# Shaping a minibinder against sialate O-acetylesterase

The target is sialate O-acetylesterase, an enzyme that removes acetyl groups from sialic acids. Its binding site consists mostly of loops, rich in histidine, tyrosine and glycine.

The target sequence, possibly one domain of the protein: MPTMLPTLAAVGLALAATTPSTTPPPSKPTFKVFLLAGQSNMEGQAVVALDHPEHYNGGRGNLVNTMKDPKLATRMSHLRDSKRDSKRDSKGDADGDWTVRDDAFCWYRTDRGELKAGPLSIGFAGYPGREHFGPELQIGHLLADAFAEPVLLIKTAWGGKNLHVDFRPPSAGGTVGPYYTRMLEEYAEGVRDARRRFPALRSLQPELAGFIWFQGWNDMYVDGGIDAYPDNLVHLAADLREHFDDPDLPIVVGETGNAGNDRFRAQQRLGTERIPAPSAFVPTRSFLRDPDASPNQGHGHHWFGNAESYFLIGDGLGKATVRLIDPTTNKRDPETSNRN

The starting binder, a helical protein of 94 residues: MTKKDLKELQRILYQALSAVSNSEVGEEVIEEFREFIKRHPDPDFNIILYILERLLNMVQSGEIDKEPEDFFQLYNIAYNKAEKVLKEIKKRLE

Predicted complex (target, then binder):
């Protein structure tokens, strides 16, 4: 027979008899984890340096050329390592002097199985190599700047995956989505593996500090996906909060559907507004750029591969996340912010 | 084609362009496109299908890791050809 009852009684009496009037001891040192989830746009479709005149619109709207624009150069200057100025790379390729942070890390297993794990920089899109980036780039810079603790971004972003079926949360009923399950499994693997890989994290305790969702395009084209989206979002948030035992887990949802589906955008906003606080919806429609000024002129559902667009999306998602965690930085209602 | 057919084609093309780098999903959506083409033959659809099958092969063979710029160029070609079809679909659905 276990003797747990006498032990609990002894612990209870000791705690009651010795409870001090002082504050509790400080928490163990932690690092903050952010779960970035979604589909192809969270995978990252922005073009870094590709500039073929026929296939990439001569590099218009890629990251290298966008950073040469005086209107944007100051906002984006942190993306490149200024200590490497004037070294001659014969072309502005993806292997330029991109900043590598020592206080932020990314862990991402792509849908085809490639593991991308390292300090935050260019190179964490779903495509091989360093020719694409997604919202993680600016999100990670913002989060690392906002918090003293080291930051780990775990990406669970896989192209073509809808919420209605692929990410289907358990409480929505029916078959649990295999990519909902994979997201949770890869969160656990990623935290464990990142602690093993990165000396800066090894002795720190992980704290899940936010869930950032950038997905929705495929739900516009699956039967019932638009109408079910608000309920599916509410279930997703509730199930994540239950799984992580954190009813206050910050939930940030980025607006998708930049190709003129106002009904879907309204459903996405509705679902997000129904998620109990802390939660935020980030409008992204104003981040769309002209296809003639973008590398992938035909890729409307991928923001034309435009680097400014993905920078602004990451900036909006990151700022919303910081505001939910530290509301003292918020000067206005974060839900109504307008950034033109 | 009917409005239902146009919406089916739209879904297939967007799914293929979003997921071709995923071997399992790419196989499924490419097969859906083949079946669609059997019902609605078109030379432009066949060209798009050929390129998508090439892209899937590059993923499955590991060539995407060795020659990523070749993959990016073929993907952009497929995307631009599919976007012409998608623009026509949007006009006809309006």
């Amino acid at each position: 027979m276990p003797t747990m009852l006498p032990t609990l009684a002894a612990v209870g009496l000791a705690l009651a008899a010795t409870t001090p009037s002082t504050t509790p001891p400080p928490s163990k040192p932690t690092f903050k984890v952010f779960l970035l989830a979604g589909q192809s746009n969270m995978e990252g479709q922005a073009v870094v340096a590709l500039d073929h005149p026929e296939h990439y619109n001569g590099g218009r709207g890629n990251l290298v050329n966008t950073m040469k624009d005086p209107k944007l150069a100051t906002r984006m200057s942190h993306l490149r390592d200024s200590k490497r100025d004037s070294k001659r790379d014969s072309k502005g390729d993806a292997d330029g002097d991109w900043t590598v942070r020592d206080d932020a890390f990314c862990w991402y297993r792509t849908d085809r199985g490639e593991l991308k794990a390292g300090p935050l920089s260019i190179g964490f899109a779903g495509y091989p190599g360093r020719e694409h980036f997604g919202p993680e780039l600016q999100i990670g810079h913002l989060l690392a700047d906002a918090f003293a603790e080291p930051v780990l971004l775990i990406k669970t972003a896989w192209g073509g995956k809808n919420l209605h079926v692929d990410f289907r949360p358990p409480s929505a009923g029916g078959t649990v989505g295999p990519y909902y399950t994979r997201m949770l499994e890869e969160y656990a693997e990623g935290v464990r593996d990142a602690r093993r890989r990165f000396p800066a994290l090894r002795s720190l305790q992980p704290e899940l500090a936010g869930f950032i969702w950038f997905q929705g395009w495929n739900d516009m084209y699956v039967d019932g996906g638009i109408d079910a989206y608000p309920d599916n979002l509410v279930h997703l948030a509730a199930d994540l909060r239950e799984h992580f035992d954190d009813p206050d887990l910050p939930i940030v949802v980025g607006e998708t559907g930049n190709a003129g589906n106002d009904r879907f955008r309204a459903q996405q906003r509705l679902g997000t507004e129904r998620i109990p606080a802390p939660s935020a919806f980030v409008p992204t429609r104003s981040f769309l750029r002209d296809p003639d000024a973008s590398p992938n002129q035909g890729h409307g559902h991928h923001w034309f591969g435009n680097a400014e667009s993905y920078f602004l999306i990451g900036d909006g998602l990151g700022k919303a996340t910081v505001r939910l965690i530290d509301p003292t930085t918020n000067k206005r209602d974060p839900e109504t912010s307008n950034r033109n | 084609m009917t409005k239902k057919d146009l919406k089916e084609l739209q879904r297939i093309l967007y799914q293929a362009l979003s997921a071709v780098s995923n071997s399992e999903v790419g196989e499924e959506v490419i097969e859906e496109f083949r079946e669609f083409i059997k019902r609605h033959p078109d030379p432009d659809f066949n060209i798009i299908l050929y390129i998508l099958e090439r892209l899937l092969n590059m993923v499955q063979s590991g060539e995407i890791d060795k020659e990523p710029e070749d993959f990016f160029q073929l993907y952009n070609i497929a995307y631009n050809k599919a976007e012409k079809v998608l623009k026509e679909i949007k006009k006809r659905l309006e």

All structures and binding effects described here come from prediction rather than measurement. Each mutant is built on, and compared with, the best design so far, called the reference.

## The histidine-rich loops

Binder Asn76, in helix 4, rests against target His55 and hydrogen-bonds to its backbone and to target His299. How does N76V affect recognition of the target?

Result: Predicted recognition suffers, and the reference stays. The mutant cannot be placed reliably on the target, so its contacts are unknown. Valine has no side-chain hydrogen-bonding groups, which may cost a link between two target loops.

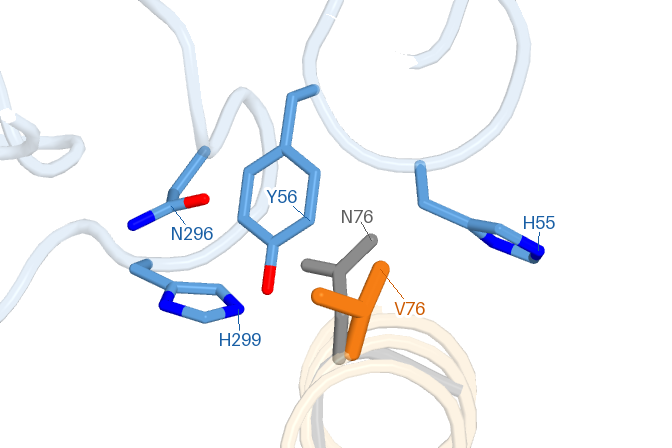
N76V laid onto the earlier design's pose, with the old side chain gray, the new one orange, and target His55, Tyr56, Asn296 and His299 blue. The close-ups each come from a single predicted structure, whose polar contacts are dashed; the discussion ignores those that don't recur across predictions.

Binder Ser18, in helix 1, hydrogen-bonds to target His301. Is S18D worth making?

Result: Probably, yes. A large gain in binding is predicted, and this mutant becomes the reference. Asp18 hydrogen-bonds to target Gln39, Ser40, His301, His302 and the Gly160 backbone, and fits against Ser40, Gly159 and Gly160. A carboxylate probably suits this cluster of donors well enough to outweigh the hydrogen bonds that binder Gln15 loses to target Gly160 and Asn218.

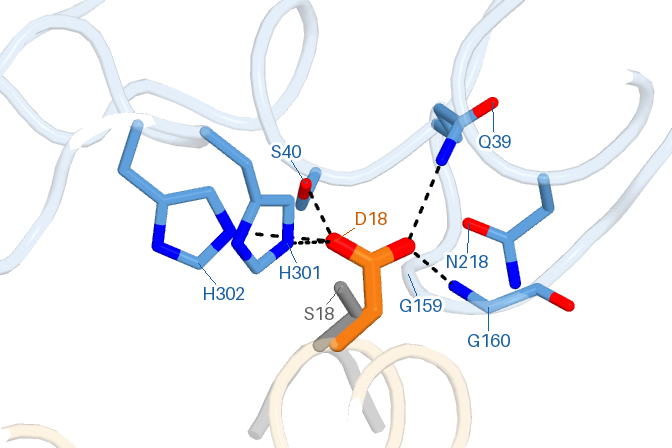
S18D among target Gln39, Ser40, Gly159, Gly160, His301 and His302.

Binder Tyr79, in helix 4, lies against target Gly298, His299, His301 and His302, and hydrogen-bonds to His301. Does Y79G help, hurt or make no difference?

Result: It helps predicted binding and is carried forward. Gly79 only grazes the target, and binder Asp18 loses its bond to His301. However, binder Leu17 now meets His301, and binder Asn80 hydrogen-bonds to the Gly298 backbone. Removing the ring may let neighboring residues settle closer to this loop.

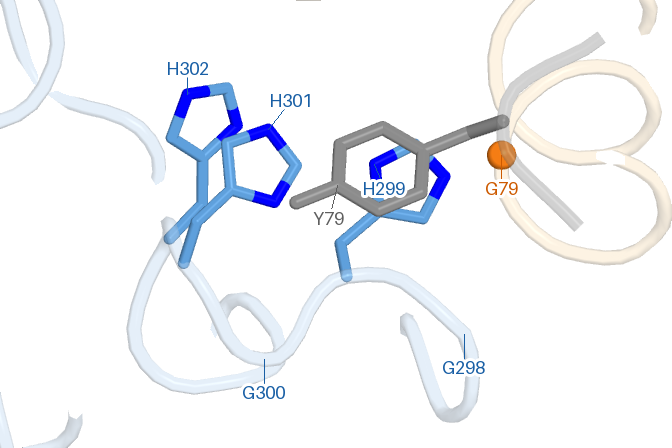
Y79G beside the target loop from Gly298 to His302.

Binder Ile77, also in helix 4, leans on target His55. What does I77W do to recognition?

Result: Recognition suffers in the model, so Ile77 stays. Trp77 finds no lasting contact, although binder Pro68 now touches target Pro128. The indole may be too bulky to sit where isoleucine does.

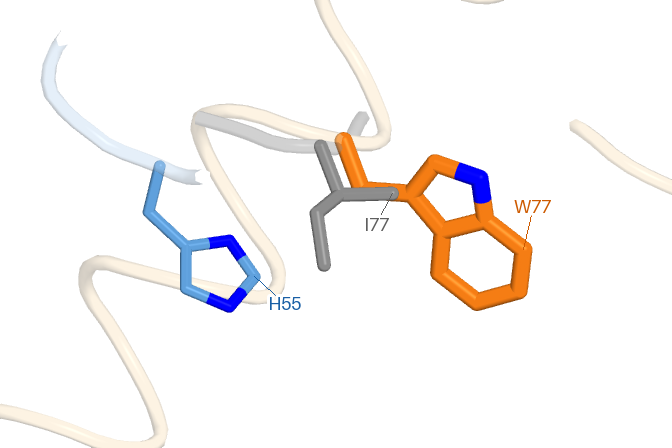
I77W with target His55.

## Around target Arg112, Lys161 and His55

Binder Ile64, in a loop, nestles against target Arg112 and Pro128. Would I64S be worthwhile?

Result: Probably not; binding is predicted to fall sharply. Ser64 only brushes Pro128. Binder Asn22 loses target Asp111, and binder Phe71 loses target Tyr127, which binder Ser21 now touches. The nonpolar bulk of isoleucine seems to support the surrounding contacts, and the reference keeps it.

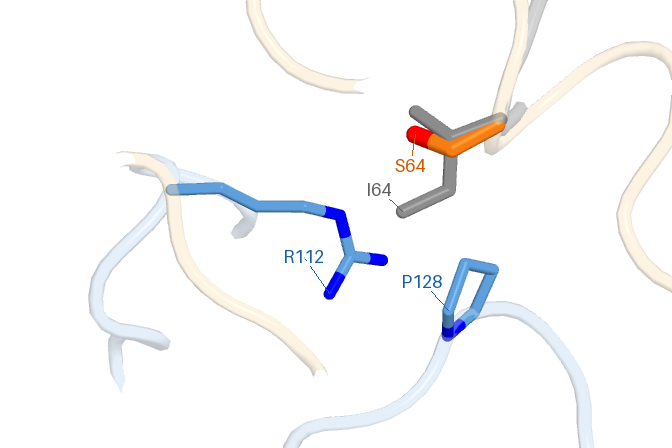
I64S with target Arg112 and Pro128.

Binder Val25, in helix 2, scarcely reaches target Lys161. Binder Gln73, in helix 4, touches and hydrogen-bonds to target His55, while its backbone bonds to target Tyr56. Is V25D+Q73I helpful, harmful or neutral?

Result: Helpful, by prediction, and both mutations enter the reference. Asp25 forms a salt bridge with Lys161, despite lying near the like charge of target Asp111. Ile73 keeps the His55 contact without the hydrogen bonds, and binder Asn76 loses contact with Tyr56. The charge pair and the nonpolar contact could each contribute, but this mutant cannot separate them.

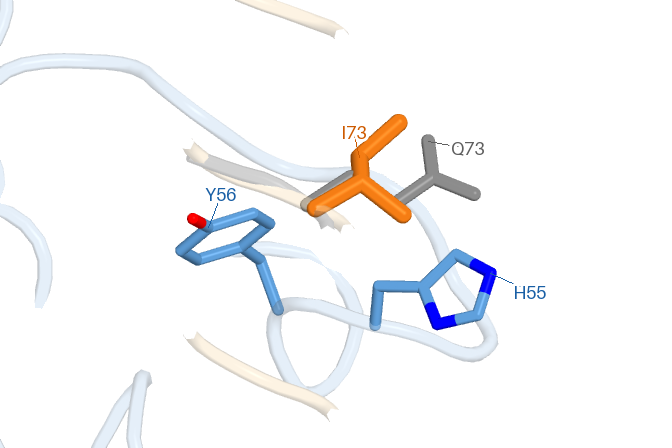
Q73I with target His55 and Tyr56.

## The Tyr127 loop and the polar pocket of the target

Binder Phe71, in helix 4, sits against target Tyr127. How does recognition respond to F71V?

Result: It is predicted to suffer, so Phe71 stays. Val71 makes no consistent contact, probably because it is too short to reach the tyrosine ring. The hydrogen bond from binder Gln15 to target Asn218, present again in the reference, also disappears.

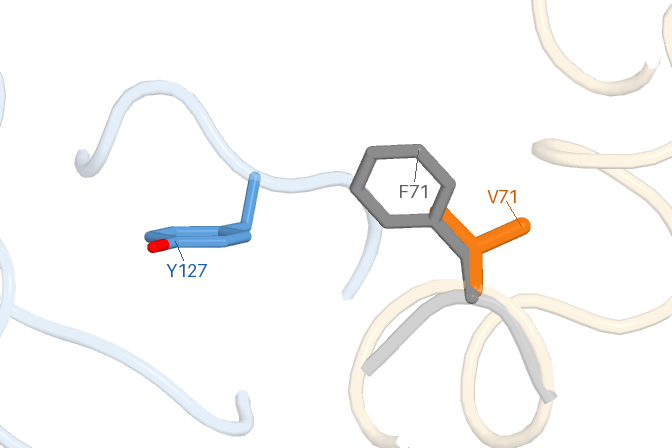
F71V with target Tyr127.

Binder Asp18 hydrogen-bonds to target Gln39, Ser40 and His302, while binder Gly79 skims target Gly298 and His299. Is there a case for D18T+G79L?

Result: Probably not; a large fall in binding is predicted, and neither mutation is kept. No dependable bound arrangement emerges. Threonine may fail to replace the carboxylate's bonds, and leucine may crowd the loop as tyrosine seemingly does. Either or both could be responsible.

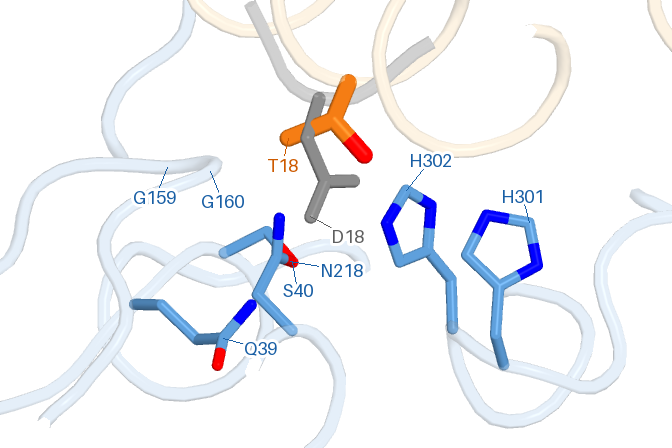
D18T with target Gln39, Ser40, Gly159, Gly160, His301 and His302.

Binder Ile64 still contacts target Arg112 and Pro128. How does I64W rate: helpful, harmful or neutral?

Result: Harmful to predicted binding, so Ile64 stays. Trp64 touches the same residues, and binder Asn76 regains target Tyr56, so the contacts do not explain the loss. With serine also ranking lower, the position seems to prefer a medium-sized nonpolar side chain.

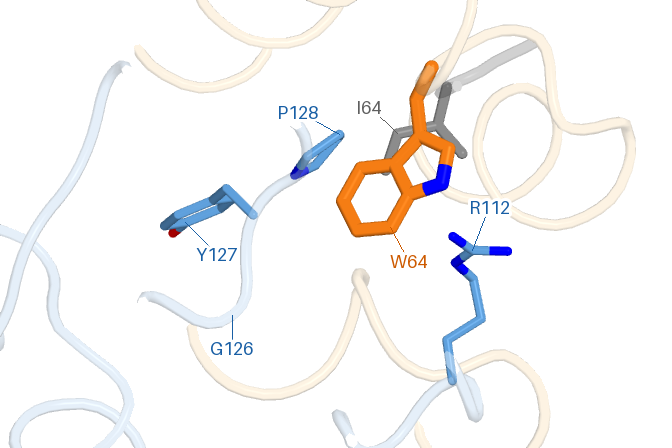
I64W with target Arg112, Gly126, Tyr127 and Pro128.

## The surface near target Tyr56

Binder Phe72, in helix 4, is tucked among target Leu50, Tyr127, Pro128, Glu131 and His132, with its backbone hydrogen-bonded to target Tyr56. What effect does F72H have on recognition?

Result: Computed recognition suffers, and Phe72 is retained. His72 keeps these contacts except Glu131, and binder Asn76 touches Tyr56. The smaller, more polar ring probably fills this partly hydrophobic space less well.

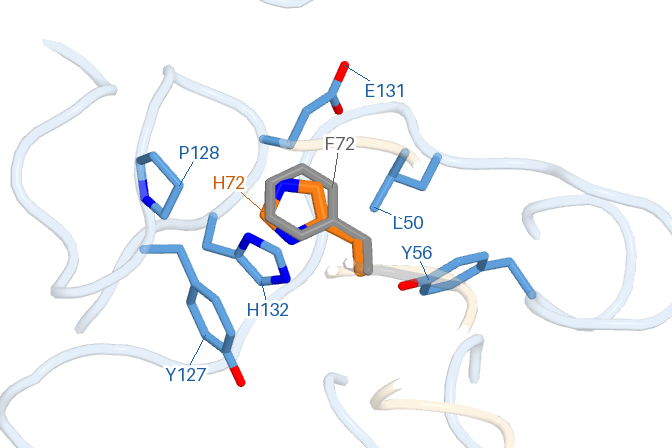
F72H among target Leu50, Tyr56, Tyr127, Pro128, Glu131 and His132.

Binder Ile73 rests on target His55. Is I73D worth it?

Result: Probably not; binding is expected to fall, so Ile73 stays. Asp73 still touches His55 and hydrogen-bonds to target Tyr56 through both backbone and side chain. Binder Asn76 gains contacts with target Tyr56 and Asn296, while binder Gln15 loses its bond to target Asn218. The new bonds may not repay the cost of stripping water from a carboxylate.

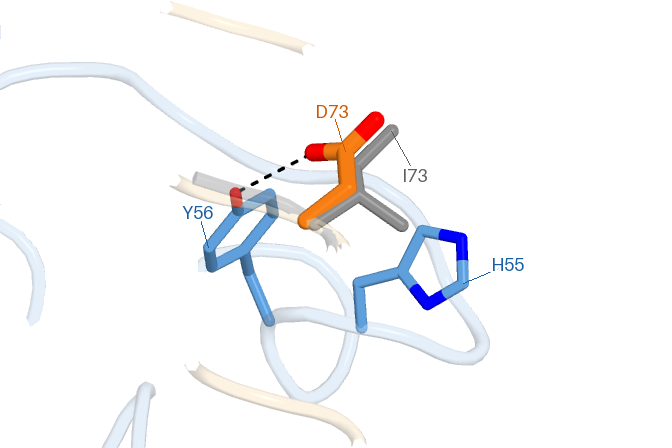
I73D with target His55 and Tyr56.

## Along binder helices 1 and 2

Binder Arg11, in helix 1, lies against target Tyr221. Does R11K help, hurt or leave binding alone?

Result: It hurts in the prediction and is set aside. Lys11 still meets Tyr221, and binder Asn76 gains target Tyr56, but binder Leu17 loses target His301. Arginine's flat guanidinium group may suit the aromatic ring better than lysine's amine does.

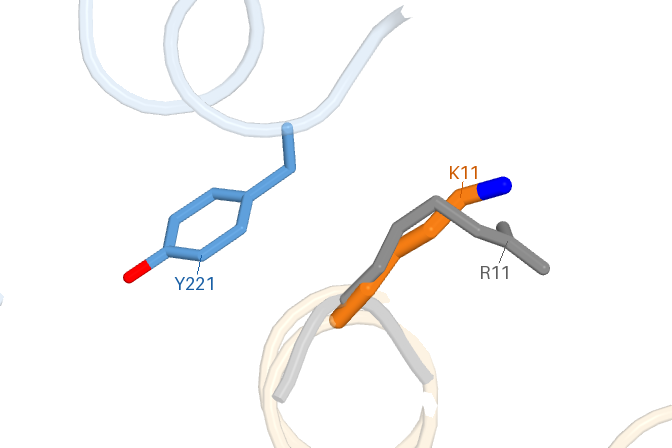
R11K with target Tyr221.

Binder Asp25 pairs with target Lys161 near target Asp111, and binder Tyr75, in helix 4, contacts target His299. How does D25S+Y75V affect recognition?

Result: Predicted recognition looks essentially the same, and the reference is unchanged. Ser25 hydrogen-bonds to Lys161, the Val75 backbone bonds to His299, and binder Asn76 gains contacts with target His55 and Tyr56. These gains and reduced repulsion from Asp111 may offset the lost salt bridge and ring contact, though the separate effects are unknown.

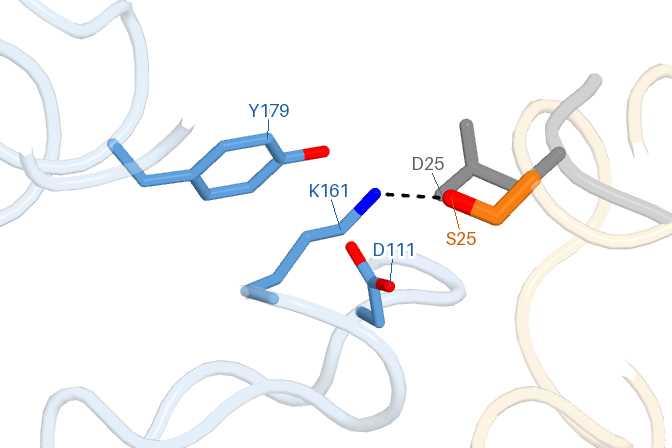
D25S with target Asp111, Lys161 and Tyr179.

Binder Leu17, in helix 1, presses against target His301. Would L17K pay off?

Result: Probably not; predicted binding drops steeply, and Leu17 stays. Lys17 still touches His301, so the contacts offer no explanation. One possibility is the cost of partly burying a positive charge.

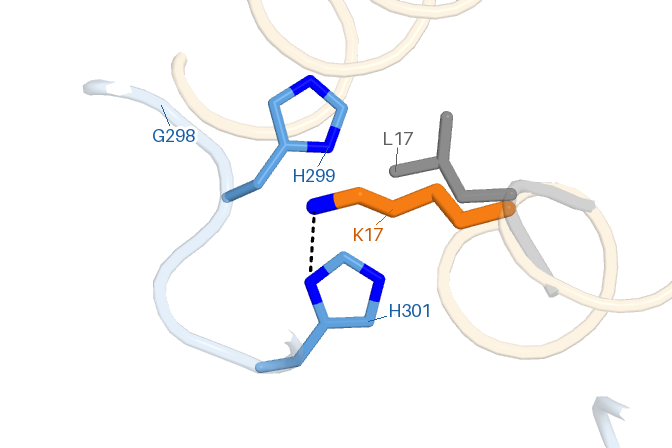
L17K with target Gly298, His299 and His301.

## The whole interface

The best design carries S18D+V25D+Q73I+Y79G. It is predicted to bind far better than the start, with a confidently modelled interface.

Its sequence: MTKKDLKELQRILYQALDAVSNSEDGEEVIEEFREFIKRHPDPDFNIILYILERLLNMVQSGEIDKEPEDFFILYNIAGNKAEKVLKEIKKRLE

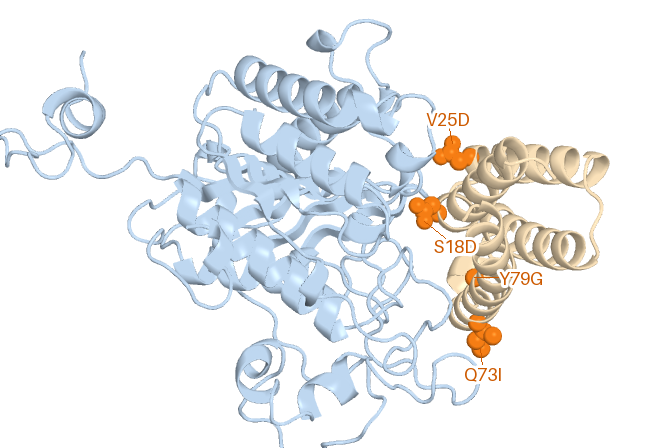
The final complex, with the target pale blue, the binder pale orange and the side chains that differ from the start as orange spheres.

The predictions most clearly favor aspartate at binder position 18, facing target Gln39, Ser40 and His302. Nearby, they prefer leucine at 17 and the small glycine at 79. Around target Tyr127 and Pro128, they favor isoleucine at binder position 64 and phenylalanines at 71 and 72. Binder Arg11 suits target Tyr221, while binder Ile73 and Ile77 suit target His55. Asparagine outranks valine at binder position 76 in the starting design, and binder Asp25 is compatible with target Lys161 without being shown to be essential.

The predictions argue against lysine at binder position 17, aspartate at 73, tryptophan at 64 or 77, and smaller side chains at 64, 71 or 72. Overall, they favor charge where the target offers a cluster of polar partners, and nonpolar side chains of fitting size against its rings.